The target is a DUF1761 domain-containing protein from Marivita, and the sequence used here may be a single domain of it.

Target sequence: MPILPIILAGLAGWAFGTAWYSIFAKPWIAVSGVATDATGRPANLKTALPYVISITSAMVVAATMYYAFDMLNIVTVGKGFTSGLGIGACFAAPWLATNYGFAGRPFKLTLIDAGYAAFGSAVIGAVIPLF

The binder is a nanobody (VHH) of 121 residues.

Starting sequence: QVQLQESGGGLVQAGGSLRLSCTYSGQDFRIFYVGWFRQAPGKERETVATIRMLLGTTQYADAVKGRFTISRDNAKDTVYLEMNSLKPEDTAVYYCASLSKRRGGEPYLNWGQGTQVTVSS

The two are predicted to dock like this:
Amino acid sequence: MPILPIILAGLAGWAFGTAWYSIFAKPWIAVSGVATDATGRPANLKTALPYVISITSAMVVAATMYYAFDMLNIVTVGKGFTSGLGIGACFAAPWLATNYGFAGRPFKLTLIDAGYAAFGSAVIGAVIPLF
Amino acid sequence: QVQLQESGGGLVQAGGSLRLSCTYSGQDFRIFYVGWFRQAPGKERETVATIRMLLGTTQYADAVKGRFTISRDNAKDTVYLEMNSLKPEDTAVYYCASLSKRRGGEPYLNWGQGTQVTVSS
Repeated sequence: MPILPIILAGLAGWAFGTAWYSIFAKPWIAVSGVATDATGRPANLKTALPYVISITSAMVVAATMYYAFDMLNIVTVGKGFTSGLGIGACFAAPWLATNYGFAGRPFKLTLIDAGYAAFGSAVIGAVIPLF
Repeated sequence: QVQLQESGGGLVQAGGSLRLSCTYSGQDFRIFYVGWFRQAPGKERETVATIRMLLGTTQYADAVKGRFTISRDNAKDTVYLEMNSLKPEDTAVYYCASLSKRRGGEPYLNWGQGTQVTVSS
């Protein structure tokens, strides 16, 4: 059954995301336009919706990659990481760059979020072949 | 490692039918695909049919399309090759093979011992 590998890969990608944005918190807050509370932290950290969306999205990405890797014979950790990096950097990041470009967003925001897309997908891709 | 056990070979008259079975067993493995291959005397081993275990996608050699069907039974951990309208040129040793891996391991190709199919005219 593929449910367990998908959940574990998605959680790994999601957990990577928390580390990524912890490291880039200050520059991200400065360019994201996110509403902040009195302590300077994003106000939406107290709501459930961003967490539901991000976890669900990680699961969708992991499931899609699991089936794609099977179709493409991507069965090793090294190829999984590289393929995930490629999907993130060459598929997801260009969509993001287009959306942010027309929305007038700072390019630094695009770089931070694209880095997450690239390396988060790489982490997901590395985990899938473990199963 | 995954272990493969073929059965169902034998002697049959032209136009007849046989069903080959490949039962796989072992622990902590994932199978990506299972295939049936055949080797007639003096010829190279050739692919007959394959099935991808996740999506069930099948592929067939041109020589067997419409006559052979590959399928799987998840409950019995078995892959079948249903061979109909058999011809004398189908005579060969038929092998089951899988591309598999153990959790955390490298992928490997594993072969069964083969089963003889002989089609008389």

The site on the target comprises helical residues Y66, Y67, D70, M71, P129 and L130, along with loop residues P2, N73, V75, T76 and F131. Numbering is sequential along each chain and follows no antibody scheme. All structures and effects on binding here are computed, not measured in a laboratory.

The starting binder meets this site with R30 and F32 in CDR1, R52, L54 and L55 in CDR2, and K101, G104 and P107 in CDR3. Each variant is built on the best design so far, called the parent sequence, and compared with it. Substitutions are always in the binder.

Let's talk about K101->R + R103->E + G104->Q. This variant is predicted to hurt binding. In the parent's CDR3, K101 hydrogen bonds to the backbone of target P129, G104 makes a backbone-to-backbone hydrogen bond with target L130, and R103 grazes target L130 and F131. The variant cannot be placed reliably on the target, so its new contacts are unknown. A bulkier cation, a charge reversal and the loss of a flexible glycine could each disturb the loop. The parent stays.

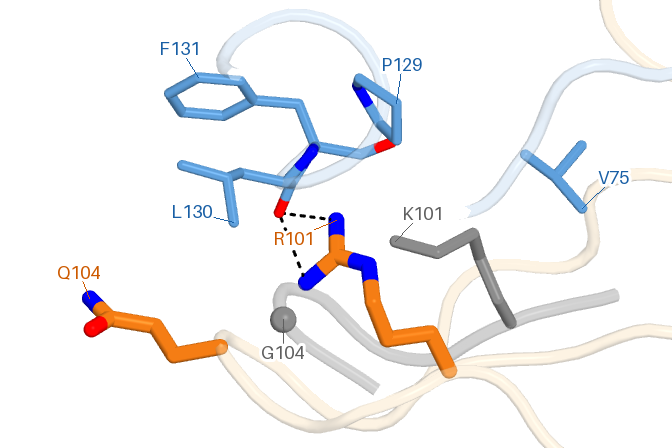
K101->R and G104->Q near target V75, P129, L130 and F131, with old side chains in gray, new ones in orange and target residues in blue. Here and below, any dashes link polar atoms that lie close in one sampled model; some don't hold up in repeat predictions, and the text doesn't count them.

F32->H + K101->I vs. the parent sequence: the predicted advantage goes to the parent, which is kept. Binder F32 rests against target V75, a nonpolar contact that the more polar histidine may serve less well. Isoleucine at 101 has no side-chain donor to offer the backbone of target P129. Either could matter, but the variant's binding mode is too uncertain to tell.

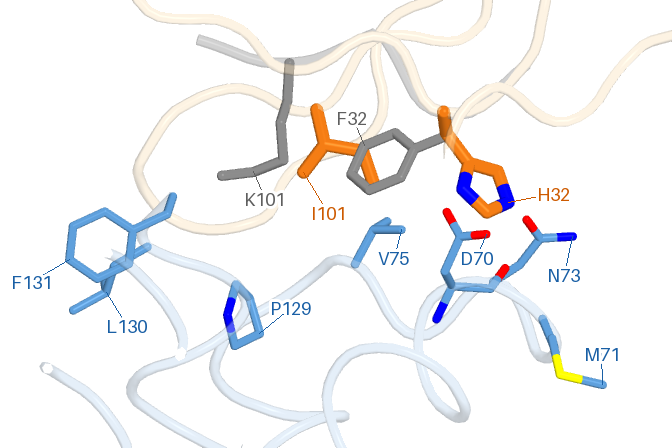
F32->H and K101->I, overlaid on the parent's pose, near target N73, V75, P129 and L130.

What R52->T + P107->V does to predicted binding is reduce it greatly. Binder R52 reaches from CDR2 to hydrogen bond with target N73 and the backbone of target D70, a span that threonine is probably too short to cover. Binder P107 lies against target V75 and T76, and valine keeps its nonpolar character while giving up the ring that constrains the backbone. No dependable arrangement emerges, and both substitutions are dropped.

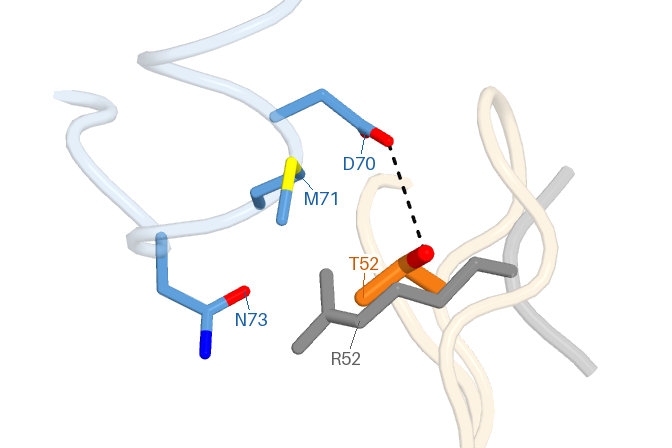
R52->T beside target D70, M71 and N73.

If R30->S + P107->S is introduced, binding is expected to weaken sharply. Binder R30 forms a salt bridge with target D70, hydrogen bonds to target Y66, and lies against both Y66 and F131. Serine has neither the charge nor the length for this, and at 107 it offers little nonpolar surface to target V75. The variant finds no well-defined position, and the parent stays.

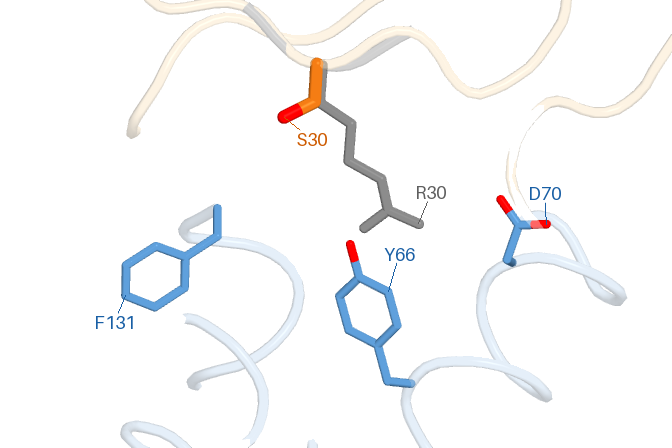
R30->S, overlaid on the parent's pose, near target Y66, D70 and F131.

R30->Y + L55->F + E106->W likely makes a much looser binder. Tyrosine at 30 might suit the aromatic target residues Y66 and F131, but it cannot form the salt bridge to D70. Phenylalanine adds bulk where binder L55 meets target Y67 and M71, and tryptophan replaces a glutamate that only brushes target T76. With no trustworthy model of the complex, crowding and lost charge remain equally possible explanations. The variant is set aside.

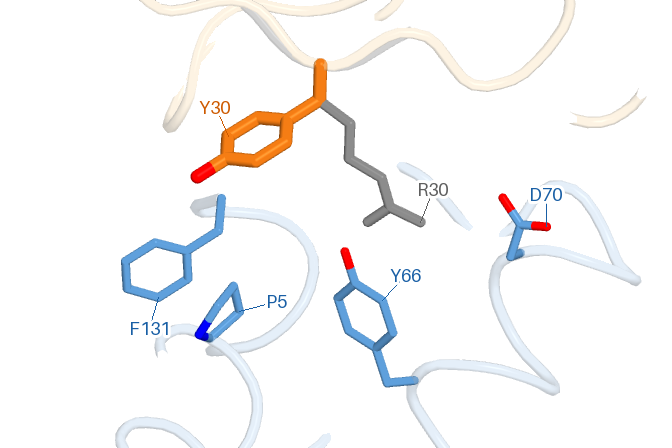
R30->Y, overlaid on the parent's pose, near target P5, Y66, D70 and F131.

Next comes R103->P, which is predicted to help binding. The arginine only skims target L130 and F131, and the proline keeps a faint touch on L130. Elsewhere, binder L54 loses contact with target P2. These contacts do not explain the gain, though proline may stiffen CDR3 in a useful shape. This variant becomes the parent sequence.

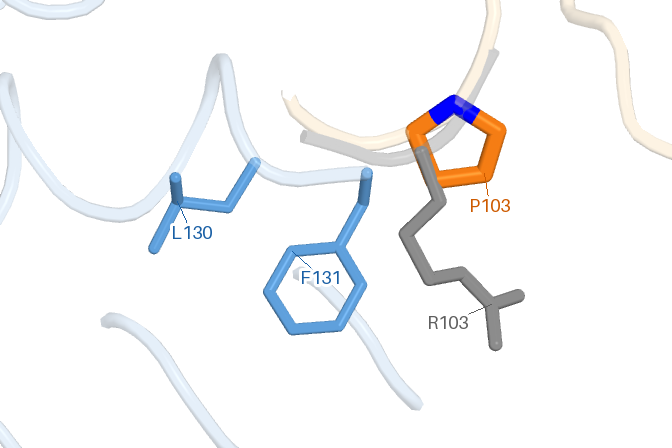
R103->P beside target L130 and F131.

L54->Y + K101->V vs. the parent sequence: a large predicted advantage to the parent. Binder L54 nestles against target Y66, Y67 and D70, where a longer, rigid tyrosine may not fit. Valine at 101 cannot make lysine's side-chain hydrogen bond to the backbone of target P129. The variant's placement is unresolved, and neither substitution is kept.

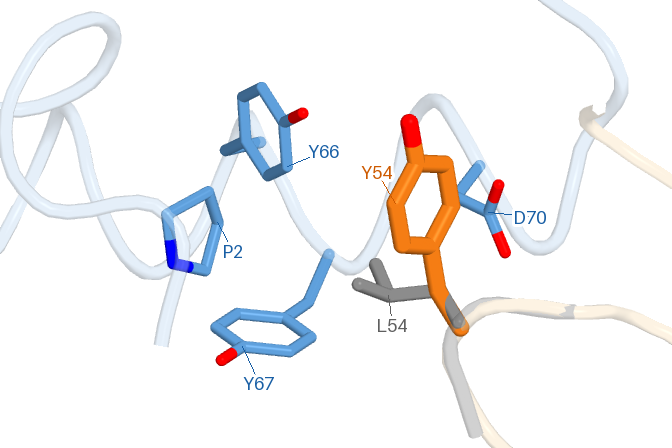
L54->Y, overlaid on the parent's pose, among target P2, Y66, Y67 and D70.

What L55->T + L99->Y does to modelled binding is improve it. The smaller threonine keeps the contact with target Y67 and gives up the one with M71, so that contact appears dispensable. In CDR3, L99 lightly touches target N73, while tyrosine also reaches V75. Its broad ring and hydroxyl could suit this partly polar, partly nonpolar loop, but the contacts are faint and neither substitution can take the credit alone. Both go into the parent sequence.

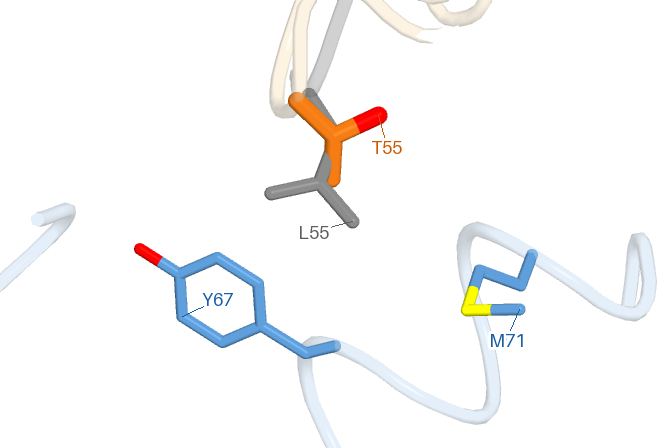
L55->T beside target Y67 and M71.

If R30->G + Y99->P + P107->L is introduced, predicted binding falls steeply. Glycine removes the side chain that pairs with target D70 and hydrogen bonds to Y66. Proline at 99 removes the ring near target N73 and V75, while leucine replaces the proline that sits against V75. All three could also reshape their loops. No reliable complex is modelled, and the parent stays.

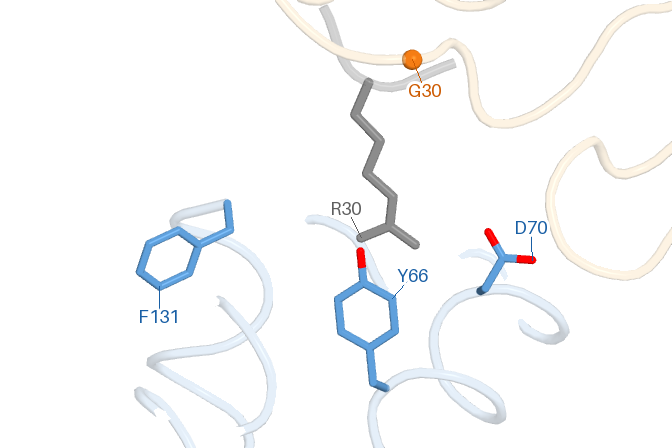
R30->G, overlaid on the parent's pose, near target Y66, D70 and F131.

F32->L + R52->G + P103->I likely makes the binder far looser. Glycine at 52 cannot supply arginine's hydrogen bonds to target N73 and the D70 backbone. Leucine offers target V75 a smaller surface than phenylalanine does, and isoleucine undoes the proline restraint near target L130. Where this variant would sit is unclear, and it is discarded.

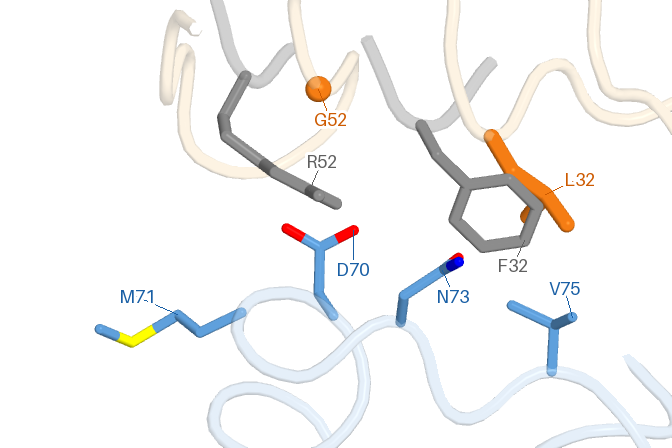
R52->G and F32->L near target D70, M71, N73 and V75.

Consider L109->D, which is predicted to hurt binding badly. Binder L109, in CDR3, has no persistent contact with the target, yet the variant no longer settles into a dependable position. The contacts offer no explanation, and an indirect effect on the loop is only a guess. The parent is retained.

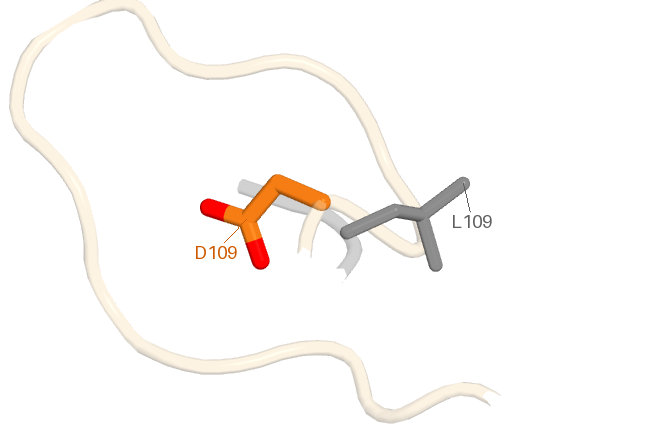
L109->D, overlaid on the parent's pose, with no target residue close enough to be drawn.

L54->M + Y99->A vs. the parent sequence: the prediction strongly favors the parent, which stays. In this parent, binder L54 touches target P2 again, alongside Y66, Y67 and D70. Methionine is similarly nonpolar, but it is unbranched and more flexible and may fill that space less well. Alanine at 99 is probably too small to reach target N73 and V75. The variant's own contacts cannot be established.

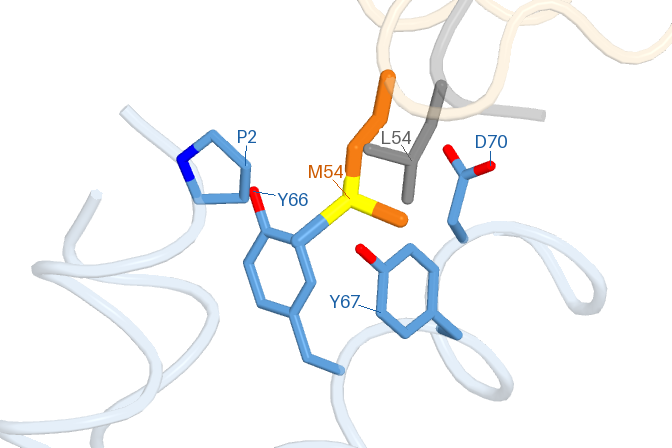
L54->M among target P2, Y66, Y67 and D70.

What F32->M + R52->K does to predicted binding is reduce it. Methionine still rests against target V75. Lysine keeps the hydrogen bond to the backbone of target D70 and adds a salt bridge with that residue, but loses the hydrogen bond to N73. Binder G104 also gains a backbone-to-backbone hydrogen bond with target P129. Arginine's broad guanidinium group may be worth more for linking D70 and N73 than these additions are, although the lost ring at 32 could also be responsible. The parent stays.

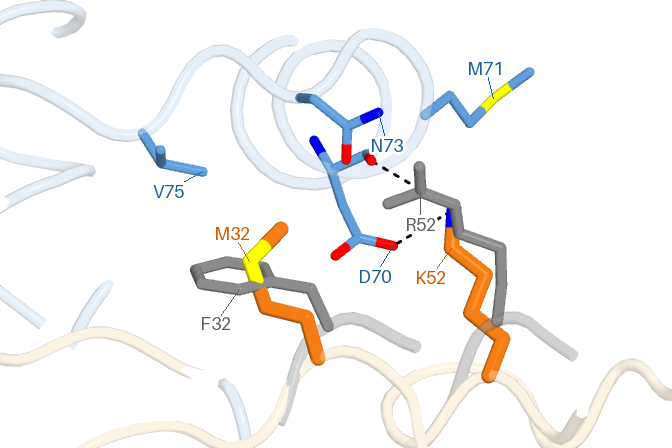
R52->K and F32->M near target D70, M71, N73 and V75.

If R102->K + Y108->E + L109->D is introduced, binding is expected to improve. None of these CDR3 positions holds a steady contact with the target, before or after. Nearby, however, binder P103 now lies against target F131, and G104 forms a backbone-to-backbone hydrogen bond with target P129, which suggests a shift in the loop. L109->D alone is strongly unfavorable in the same parent, so its effect appears to depend on its neighbors. All three substitutions are carried forward.

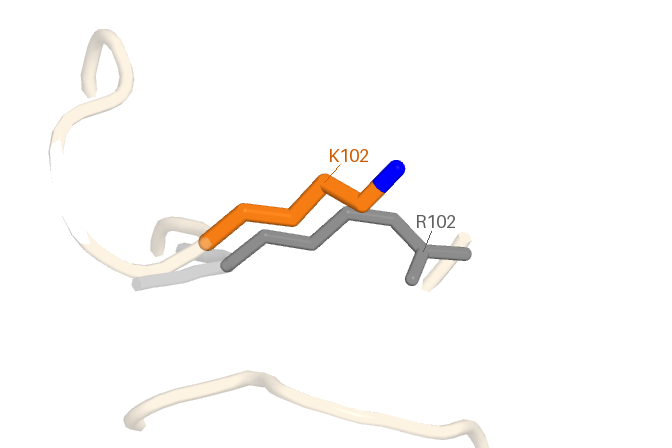
R102->K, with no target residue near enough to be drawn.

R52->I likely makes a far looser binder. Isoleucine is shorter than arginine, uncharged and without side-chain donors, so it cannot reproduce the hydrogen bonds to target N73 and the D70 backbone. The variant has no credible placement on the target. As a lone substitution, it gives the most direct evidence that position 52 matters, and R52 stays in the parent.

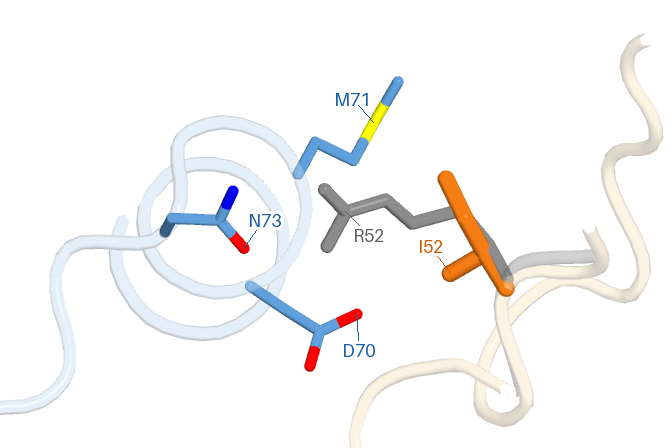
R52->I beside target D70, M71 and N73.

Let's talk about F29->Y + G104->T. The pair is predicted to help binding. Position 29, in CDR1, makes no lasting target contact with either ring. Threonine at 104 loses glycine's backbone hydrogen bond with target P129, while binder K101 and P103 stop resting against target P129 and F131, respectively. The contacts do not account for the gain, but they suggest that the bond at 104 is not essential. This variant becomes the parent sequence.

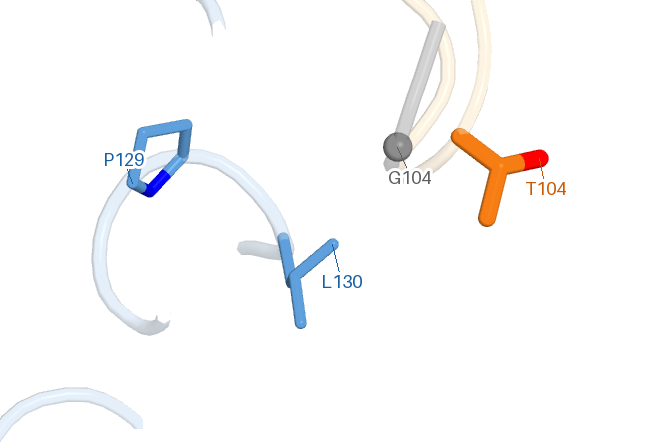
G104->T near target P129 and L130.

F32->S + Y99->T + P103->L vs. the parent sequence: the parent has a wide predicted advantage and is kept. Binder F32 lies against target V75, and Y99 now sits firmly against both N73 and V75. Two small polar side chains would probably leave that valine poorly covered. Leucine also replaces a proline that just grazes target P129 and L130. The variant cannot be positioned with confidence, so the causes remain inseparable.

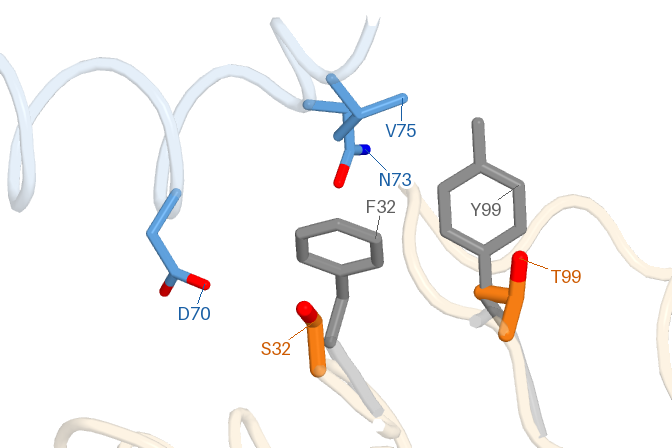
F32->S and Y99->T, overlaid on the parent's pose, near target D70, N73 and V75.

The best design overall is the starting sequence with F29->Y + L55->T + L99->Y + R102->K + R103->P + G104->T + Y108->E + L109->D. It is predicted to bind far better than the start, with moderate confidence in the modelled interface.

Final sequence: QVQLQESGGGLVQAGGSLRLSCTYSGQDYRIFYVGWFRQAPGKERETVATIRMLTGTTQYADAVKGRFTISRDNAKDTVYLEMNSLKPEDTAVYYCASYSKKPTGEPEDNWGQGTQVTVSS

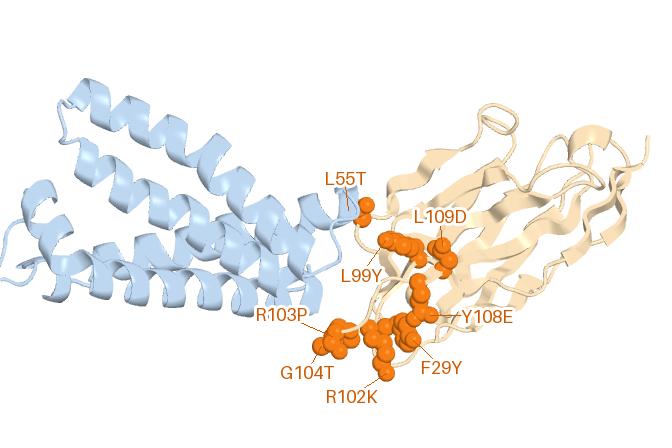
The final complex, with the target in pale blue, the binder in pale orange and the side chains that differ from the start as orange spheres.

Against this target, the predictions favor long, positively charged hydrogen-bond donors around target D70. Binder R52 links its backbone to target N73, and binder R30 makes the salt bridge while engaging target Y66 and F131. They also favor nonpolar cover for target V75 from binder F32, Y99 and P107, leucine at 54 against target P2, Y66, Y67 and D70, and lysine at 101 reaching the backbone of target P129. A small threonine suffices at 55 beside target Y67, and proline is preferred to arginine at 103.

The predictions disfavor replacing either arginine, at 30 or 52, with an uncharged residue, and they give no support to lysine at 52, to changing L54, K101 or P107, or to removing the aromatic rings near target V75. Of these positions, only 52 is tested alone, so the rest is inferred from combined substitutions. CDR3 positions with little direct contact offer room for predicted gains, but they depend on context: aspartate at 109 is disfavored alone and favored in company with K102 and E108.